Researcher: The target is a DinB family protein from Cytophagales: MTIPEIQQTLTDRYRAFLSLTAPLTDAQFYAPTAEGKWSVAETLQHLYLSARPVARLLAGPRDGLHSFGKPVGPSRPYAQLVADYRQALVDNGIKAPASMSARAEDLAERATVENNFAAAHQRVVDVLANWTDDDLESYQVPHPAMGLLTLREMLYFTAYHILHHLEPTRNYLSEKGLD

The starting antibody Fv, numbered sequentially along each chain, is: VH: DVQLQESGPSLVKPSQTLSLTCSVTGDSVTSGFWSWIRKFPGNRLEYMGYVFTGDFTLYNPSLKSRISITRDTSKNQYYLDLNSVTTEDTATYYCANLLNGYWGQGTLVTVSA VL: DIVLTQSPATLSVTPGNSVSLSCRASQSITDFLHWYQQKSHESPRLLIKYIDDRASGIPSRFRGRGRGTRFRLSINSVETEDFGMYFCQQDLFMKLTFGGGTKLEIK

Co-folded model of the target and the binder:
Amino acid sequence: MTIPEIQQTLTDRYRAFLSLTAPLTDAQFYAPTAEGKWSVAETLQHLYLSARPVARLLAGPRDGLHSFGKPVGPSRPYAQLVADYRQALVDNGIKAPASMSARAEDLAERATVENNFAAAHQRVVDVLANWTDDDLESYQVPHPAMGLLTLREMLYFTAYHILHHLEPTRNYLSEKGLD
Amino acid sequence: DVQLQESGPSLVKPSQTLSLTCSVTGDSVTSGFWSWIRKFPGNRLEYMGYVFTGDFTLYNPSLKSRISITRDTSKNQYYLDLNSVTTEDTATYYCANLLNGYWGQGTLVTVSA
Amino acid sequence: DIVLTQSPATLSVTPGNSVSLSCRASQSITDFLHWYQQKSHESPRLLIKYIDDRASGIPSRFRGRGRGTRFRLSINSVETEDFGMYFCQQDLFMKLTFGGGTKLEIK
Repeated sequence: MTIPEIQQTLTDRYRAFLSLTAPLTDAQFYAPTAEGKWSVAETLQHLYLSARPVARLLAGPRDGLHSFGKPVGPSRPYAQLVADYRQALVDNGIKAPASMSARAEDLAERATVENNFAAAHQRVVDVLANWTDDDLESYQVPHPAMGLLTLREMLYFTAYHILHHLEPTRNYLSEKGLD
Repeated sequence: DVQLQESGPSLVKPSQTLSLTCSVTGDSVTSGFWSWIRKFPGNRLEYMGYVFTGDFTLYNPSLKSRISITRDTSKNQYYLDLNSVTTEDTATYYCANLLNGYWGQGTLVTVSA
Repeated sequence: DIVLTQSPATLSVTPGNSVSLSCRASQSITDFLHWYQQKSHESPRLLIKYIDDRASGIPSRFRGRGRGTRFRLSINSVETEDFGMYFCQQDLFMKLTFGGGTKLEIK
């Protein structure tokens, strides 16, 4: 995907998530989806915490991005990156790191949770205006689940990560008649 | 509940290799960032390096010629090897995963003739 | 390498008073600065991430501020459990370094 396509995909997906959850009462927004499972609030907070470092990295200085060397080859296609991430979850039983997880007692009020989620993803969209498609192939950065990714692959992950949580949330709300 | 536990010798002679093991329970070393950090006498902390997903590493440049951090996913362990030690390498060594807030209890290693 | 310089090296305080600890980076680290506490005979504990974002379970009396090269940790109304070492740490580009530490001790 090109930068404009990535920007559109991010925007469409984070807005779709907010539209899906907008009709919920505050009680429904914070309620666990099942015993031991995240609420919608915790899911949005997790997505915010995952996107925030990406936005900060893209907005920050570029000189130190060479710390992990140059990428060996071009970025994987989006579909292949998604497949590799899903396989990594199966093979390793990967859970979100604590730094990217919400605790129910630490959640802000609903408007703040929703605004943080939207703003972090919109910040990624906005800072991409300062990048070129060639730049996205020039750097690699560490990902806790996938190892070294190009910046383009990191953006593919960020876009997919919204969908990865959106689909189960949509299914849950449909099962509860809250759609 | 995740636990990290350092093990290895408490005394190493100068010029030898210091080898430590971190045993991890409650989480898997197959993904994430698995670090070694040391605390010198006088309370200075030094970040030594990490191994992460795909067996990639990043080392403190001051140690780059002497350090190796590796993992064994079948044992759920990761390791520190520090070559050619001197008395200046006397420190308490911690294994840690900083993104998750996991720390071992630390193990004192003395380098002495 | 990015060097973090902490001051003062030792800070003596009577419980109930407030303190401010300084951390200075040798070059801009934007907001990639974190604070750790280490009490005697304990492992380090994350207090604050990304300048001002308190870690889970950290009391509101701990507050961070700063940007670029100058950062501060404030502790309002110091409690007896707060005595120990405080370290700043940076991870710009996942290259981690620690400051030299500030010892907070009872006056």

Modeller: Every structure and outcome here is a computed prediction, with nothing measured in a lab.

Researcher: Does heavy N100D make this a better binder?

Modeller: Yes, it is predicted to, and it becomes the incumbent. In CDR-H3, aspartate lies against target P97 and hydrogen-bonds to the A98 backbone, as asparagine does. Its charge may suit backbone NH groups, but the contacts don't explain the gain, and heavy F52 and L99 even lose some.

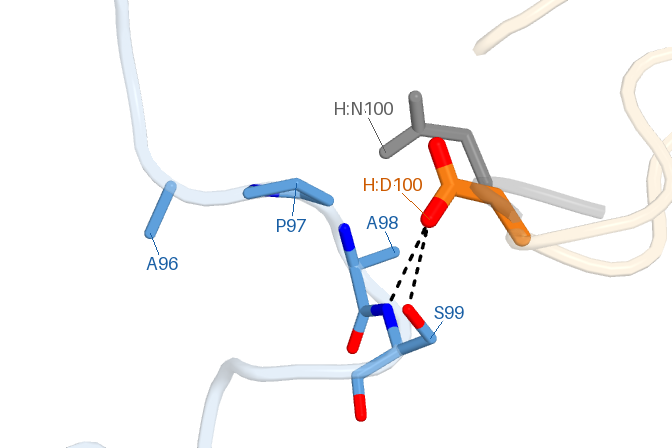
Heavy N100D beside target A96 to S99, with the old side chain gray, the new one orange and the target blue. Only one of the repeated predictions is pictured each time, with dashes for its possible hydrogen bonds; the description keeps to bonds found in a majority of the models.

Researcher: Is the heavy F33Y variant worth synthesizing for tighter binding?

Modeller: No, it is predicted to bind far worse. This CDR-H1 phenylalanine rests against target P142, H143 and P144, whereas tyrosine cannot be placed reliably. Perhaps there is no room for a hydroxyl.

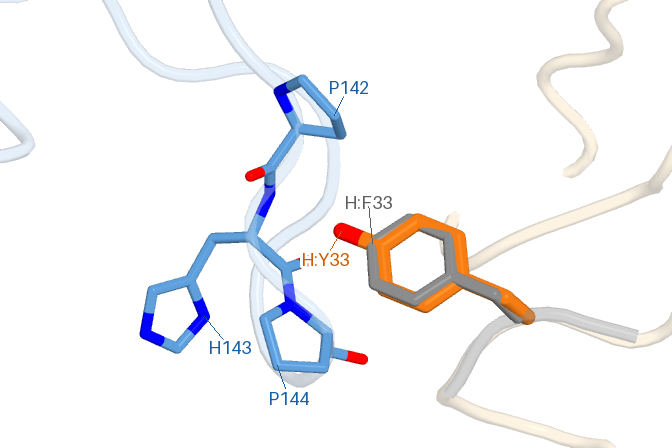
Heavy F33Y with target P142, H143 and P144.

Researcher: Should heavy T53V bind worse than the incumbent?

Modeller: No, it should bind better in the prediction, so it is kept. In CDR-H2, valine gives up threonine's hydrogen bond to the target P144 backbone but still covers A145, M146 and G147. That largely nonpolar patch seems to prefer a methyl to a hydroxyl.

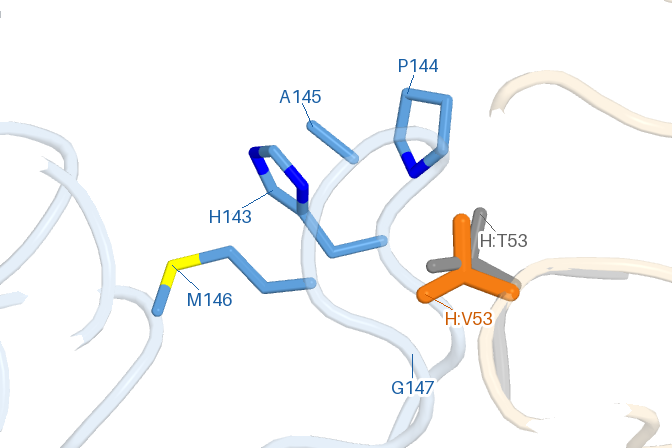
Heavy T53V with target H143 to G147.

Researcher: If heavy F56H were the only difference from the incumbent, would binding stay the same?

Modeller: No, predicted binding increases, and histidine stays. In this CDR-H2 position, phenylalanine touches target G147 and L148, and histidine only L148. A smaller, more polar ring may fit better, though that is an inference.

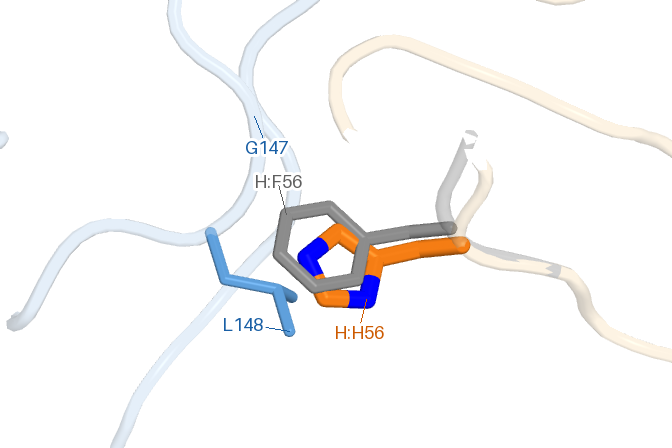
Heavy F56H with target G147 and L148.

Researcher: Before I order heavy F33V, does it bind better or worse than the incumbent?

Modeller: Worse; predicted binding drops sharply. Valine keeps none of the ring's hold on target P142 to P144, probably because it is too short. With tyrosine also disfavored, the site appears to need a closely matched shape.

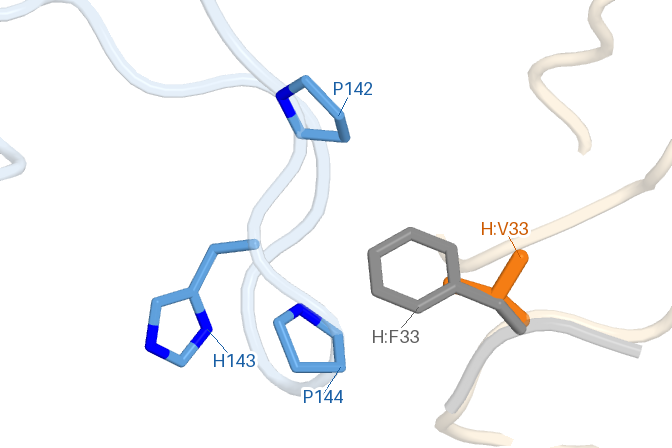
Heavy F33V with target P142, H143 and P144.

Researcher: How would binding shift with heavy T30K?

Modeller: It is expected to strengthen, and the replacement joins the incumbent. Both CDR-H1 side chains lean on target N92, while light K95 loses contact with target S67. Lysine might benefit from nearby target D91, but no salt bridge appears, so the reason is unsettled.

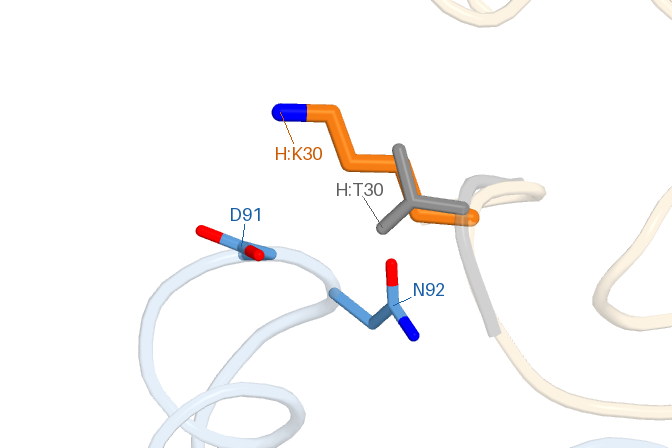
Heavy T30K with target D91 and N92.

Researcher: Does light Y50K improve the binder?

Modeller: No, the prediction is a worse one. The CDR-L2 tyrosine lies against target R56, whereas lysine finds no lasting partner. Aromatic rings pair well with arginine, and a positive charge is plausibly repelled. Heavy Y102 and light S56 also lose contacts.

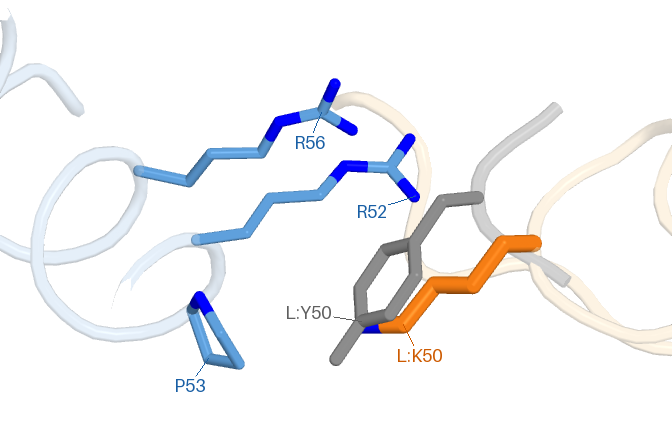
Light Y50K with target R52, P53 and R56.

Researcher: Is heavy H56F worth making?

Modeller: No, its predicted binding is far worse. Both rings touch target L148, so the contacts don't account for the drop. Still, this reversal agrees with the earlier comparison in favoring histidine, now with heavy K30 present.

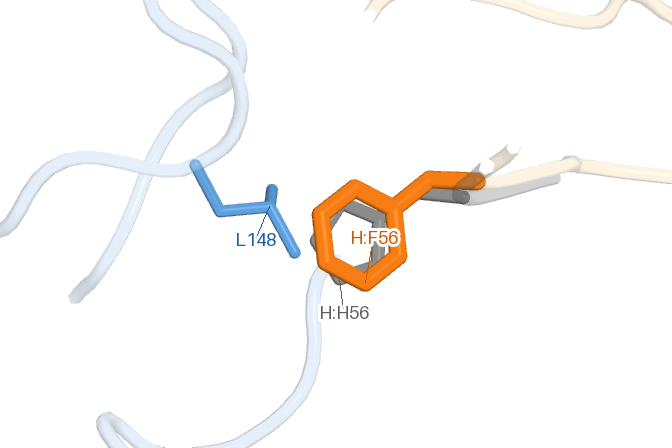
Heavy H56F with target L148.

Researcher: Should we expect heavy T57F to bind worse than the incumbent?

Modeller: No, it is predicted to be about the same, so threonine remains. This CDR-H2 threonine has no consistent target contact, and phenylalanine only grazes target F68, apparently too little to matter.

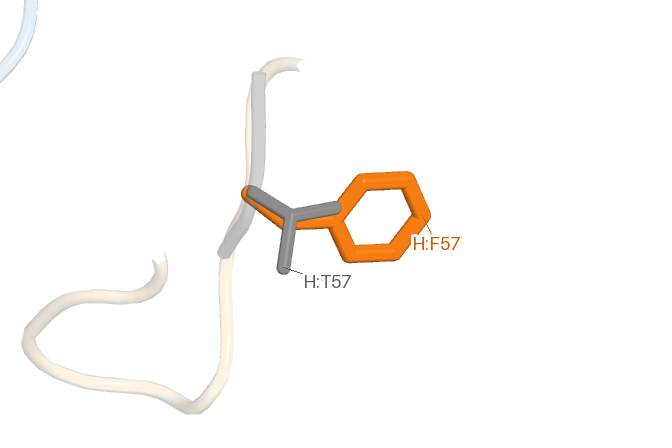
Heavy T57F, with no target residue close enough to draw.

Researcher: With heavy L58R and light D53T together, would binding stay the same?

Modeller: Yes, about the same in the prediction, and neither is adopted. In CDR-H2, arginine keeps leucine's contact with target F68 and adds a hydrogen bond to S67. In CDR-L2, threonine forfeits aspartate's salt bridge to target R52. A gain may cancel a loss, or both may be neutral.

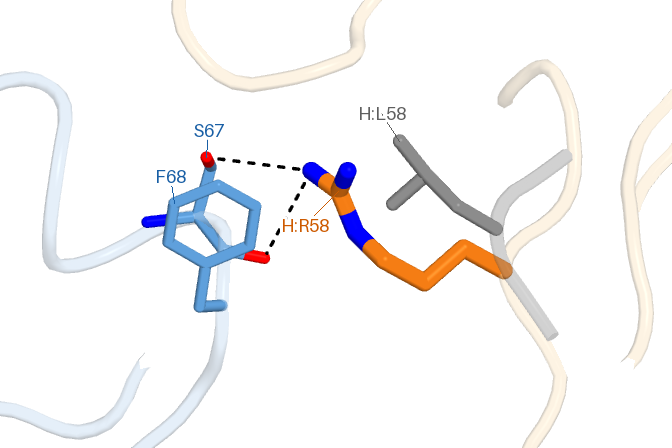
Heavy L58R with target S67 and F68.

Researcher: Does heavy S31K bind better or worse than the incumbent?

Modeller: Neither; predicted binding is about level, so serine stays. In CDR-H1 it just brushes target P144 and A145. Lysine reaches target N92 and A145 and hydrogen-bonds to the G93 and K95 backbone, while heavy L99 loses its bond to target S99. That loss, or the cost of ordering a flexible side chain, could offset the additions.

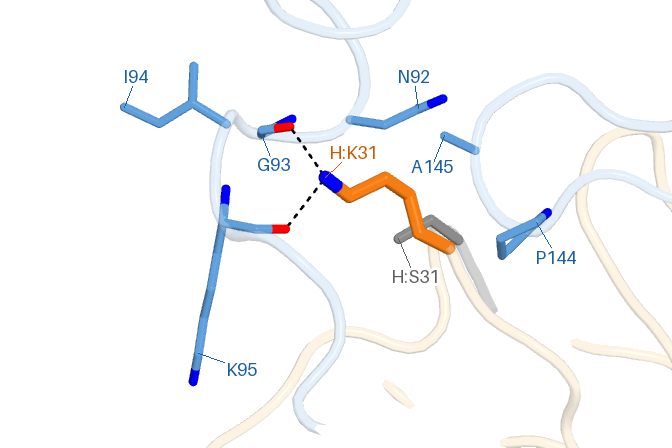
Heavy S31K with target N92 to K95, P144 and A145.

Researcher: What happens to binding if the antibody takes on heavy V53M?

Modeller: It is expected to weaken. Methionine meets the same target residues as valine, A145, M146 and G147. Taken with threonine, this suggests the position wants something compact as well as nonpolar.

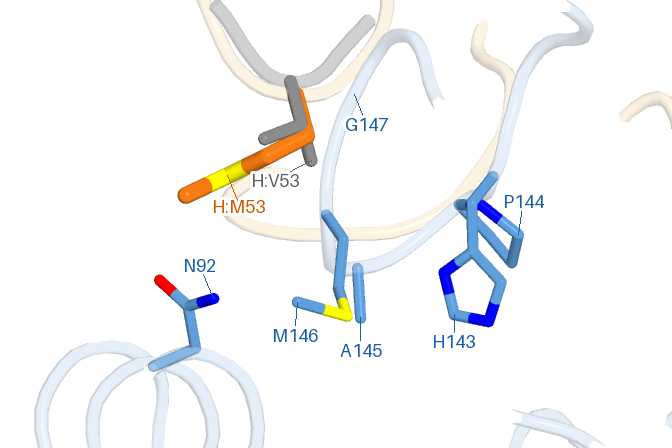
Heavy V53M with target N92 and H143 to G147.

Researcher: Do heavy D100R and light D53P together make a better binder?

Modeller: No, a far worse one is predicted. In the incumbent, heavy D100 sits against target P97 and A98 and hydrogen-bonds to the backbone and side chain of S99; arginine loses all of this. Proline merely skims target R52, where light D53 forms a salt bridge. Other contacts rearrange too: light D31 picks up R52, and light Y50 leaves target R56. The blame cannot be assigned to either replacement alone.

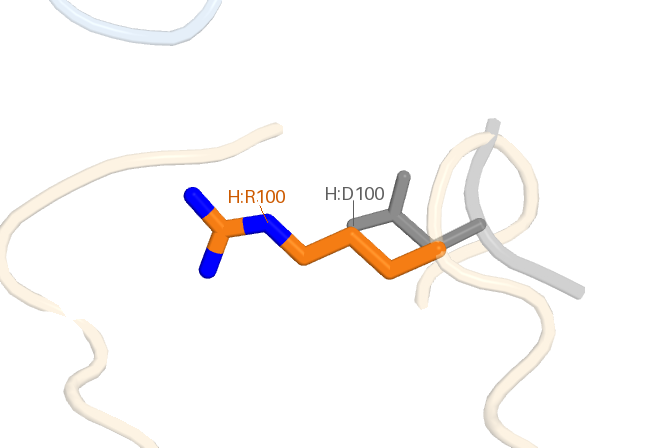
Heavy D100R, with the old binder overlaid on the new pose and no target residue close enough to draw.

Researcher: Is a variant with light F32Y and light F93Y worth synthesizing?

Modeller: Yes, likely so: predicted binding improves, and both enter the incumbent. At CDR-L1 position 32, either ring lies against target R56. In CDR-L3, Y93 retains phenylalanine's contacts with target P61, G64 and L65, and adds hydrogen bonds to the G64 backbone and, through its own backbone, to S67. Heavy Y50 also gains target F68, while heavy L58 and light K95 gain S67. The new bonds are a plausible cause, but neither tyrosine is tested alone.

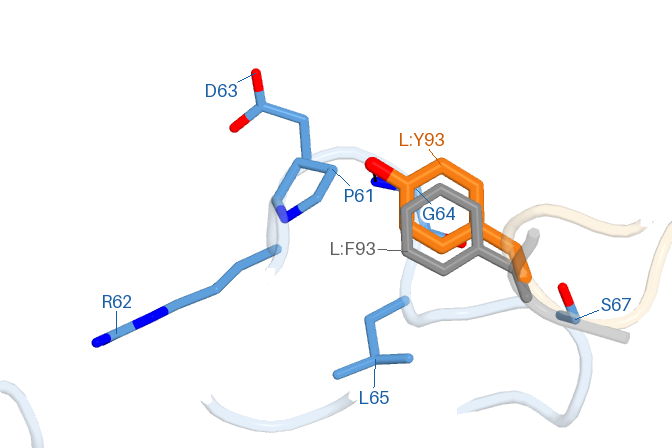
Light F93Y with target P61 to L65 and S67.

Researcher: Should light M94I bind worse than the incumbent?

Modeller: Yes, it is predicted to. This CDR-L3 methionine reaches target P142, whereas isoleucine only brushes G64 and S67. Heavy L58 and L99 lose contacts as well. The shorter, branched side chain probably cannot span the gap.

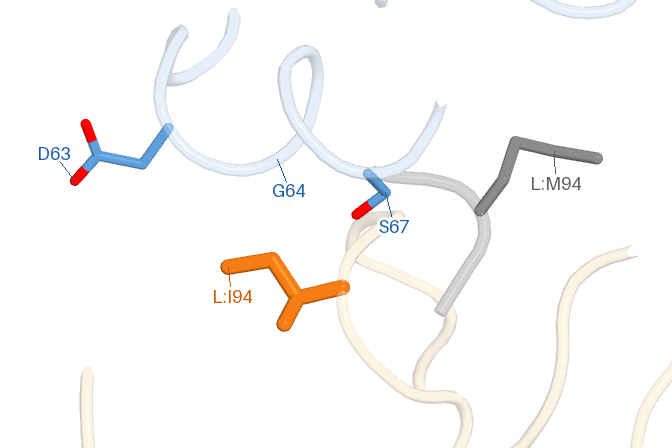
Light M94I with target D63, G64 and S67, the old binder overlaid on the new pose.

Researcher: If only light S56N were changed, would binding remain the same?

Modeller: Yes, roughly, by prediction, and serine is retained. In CDR-L2 it hydrogen-bonds to target R103 and D106, while asparagine simply rests against R103. Those bonds seem to contribute little, perhaps because water can replace them.

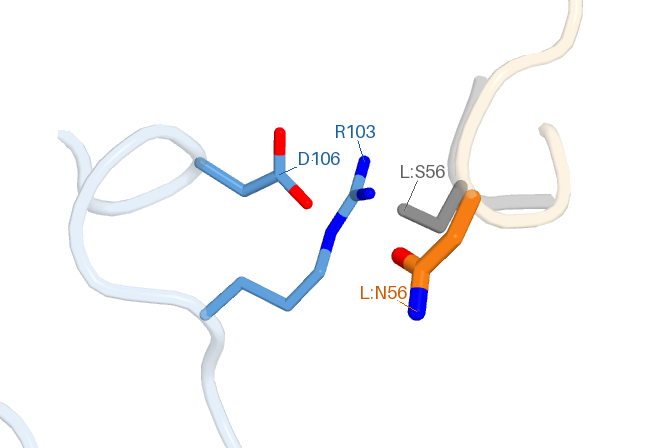
Light S56N with target R103 and D106.

Researcher: Which design comes out best overall?

Modeller: The one carrying heavy T30K, T53V, F56H and N100D with light F32Y and F93Y. It is predicted to bind far better than the start, with a confidently modelled interface: VH: DVQLQESGPSLVKPSQTLSLTCSVTGDSVKSGFWSWIRKFPGNRLEYMGYVFVGDHTLYNPSLKSRISITRDTSKNQYYLDLNSVTTEDTATYYCANLLDGYWGQGTLVTVSA VL: DIVLTQSPATLSVTPGNSVSLSCRASQSITDYLHWYQQKSHESPRLLIKYIDDRASGIPSRFRGRGRGTRFRLSINSVETEDFGMYFCQQDLYMKLTFGGGTKLEIK

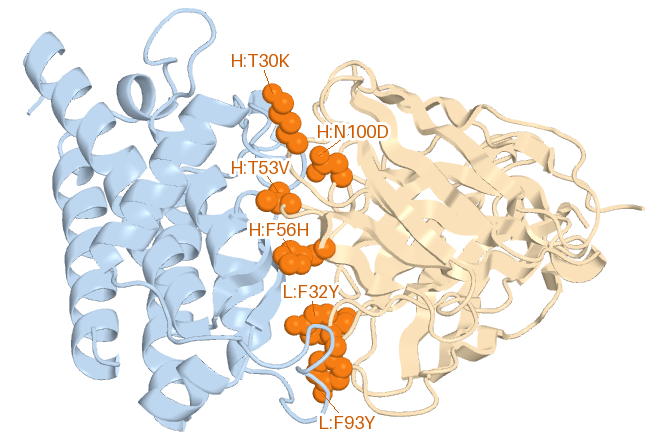
The final complex, target pale blue and binder pale orange, with side chains that differ from the start as orange spheres.

Researcher: What does this target want from a binder?

Modeller: The predictions favor a close fit along target P142 to L148: phenylalanine at heavy 33, compact valine at heavy 53, histidine at heavy 56 and long methionine at light 94. They also favor aspartate at heavy 100 against the target's P97 to S99 loop, and lysine at heavy 30 beside target N92. Target R56 is met by light D31 and aromatic rings at light 32 and 50, and the target's P61 to S67 loop by light Y93, although the tyrosines at light 32 and 93 are supported only as a pair.

They disfavor tyrosine or valine at heavy 33, methionine at heavy 53, phenylalanine at heavy 56, lysine at light 50, isoleucine at light 94, and heavy R100 combined with light P53. The replacements at heavy 31, heavy 57 and light 56 make little predicted difference, so added or lost contacts alone are a poor guide.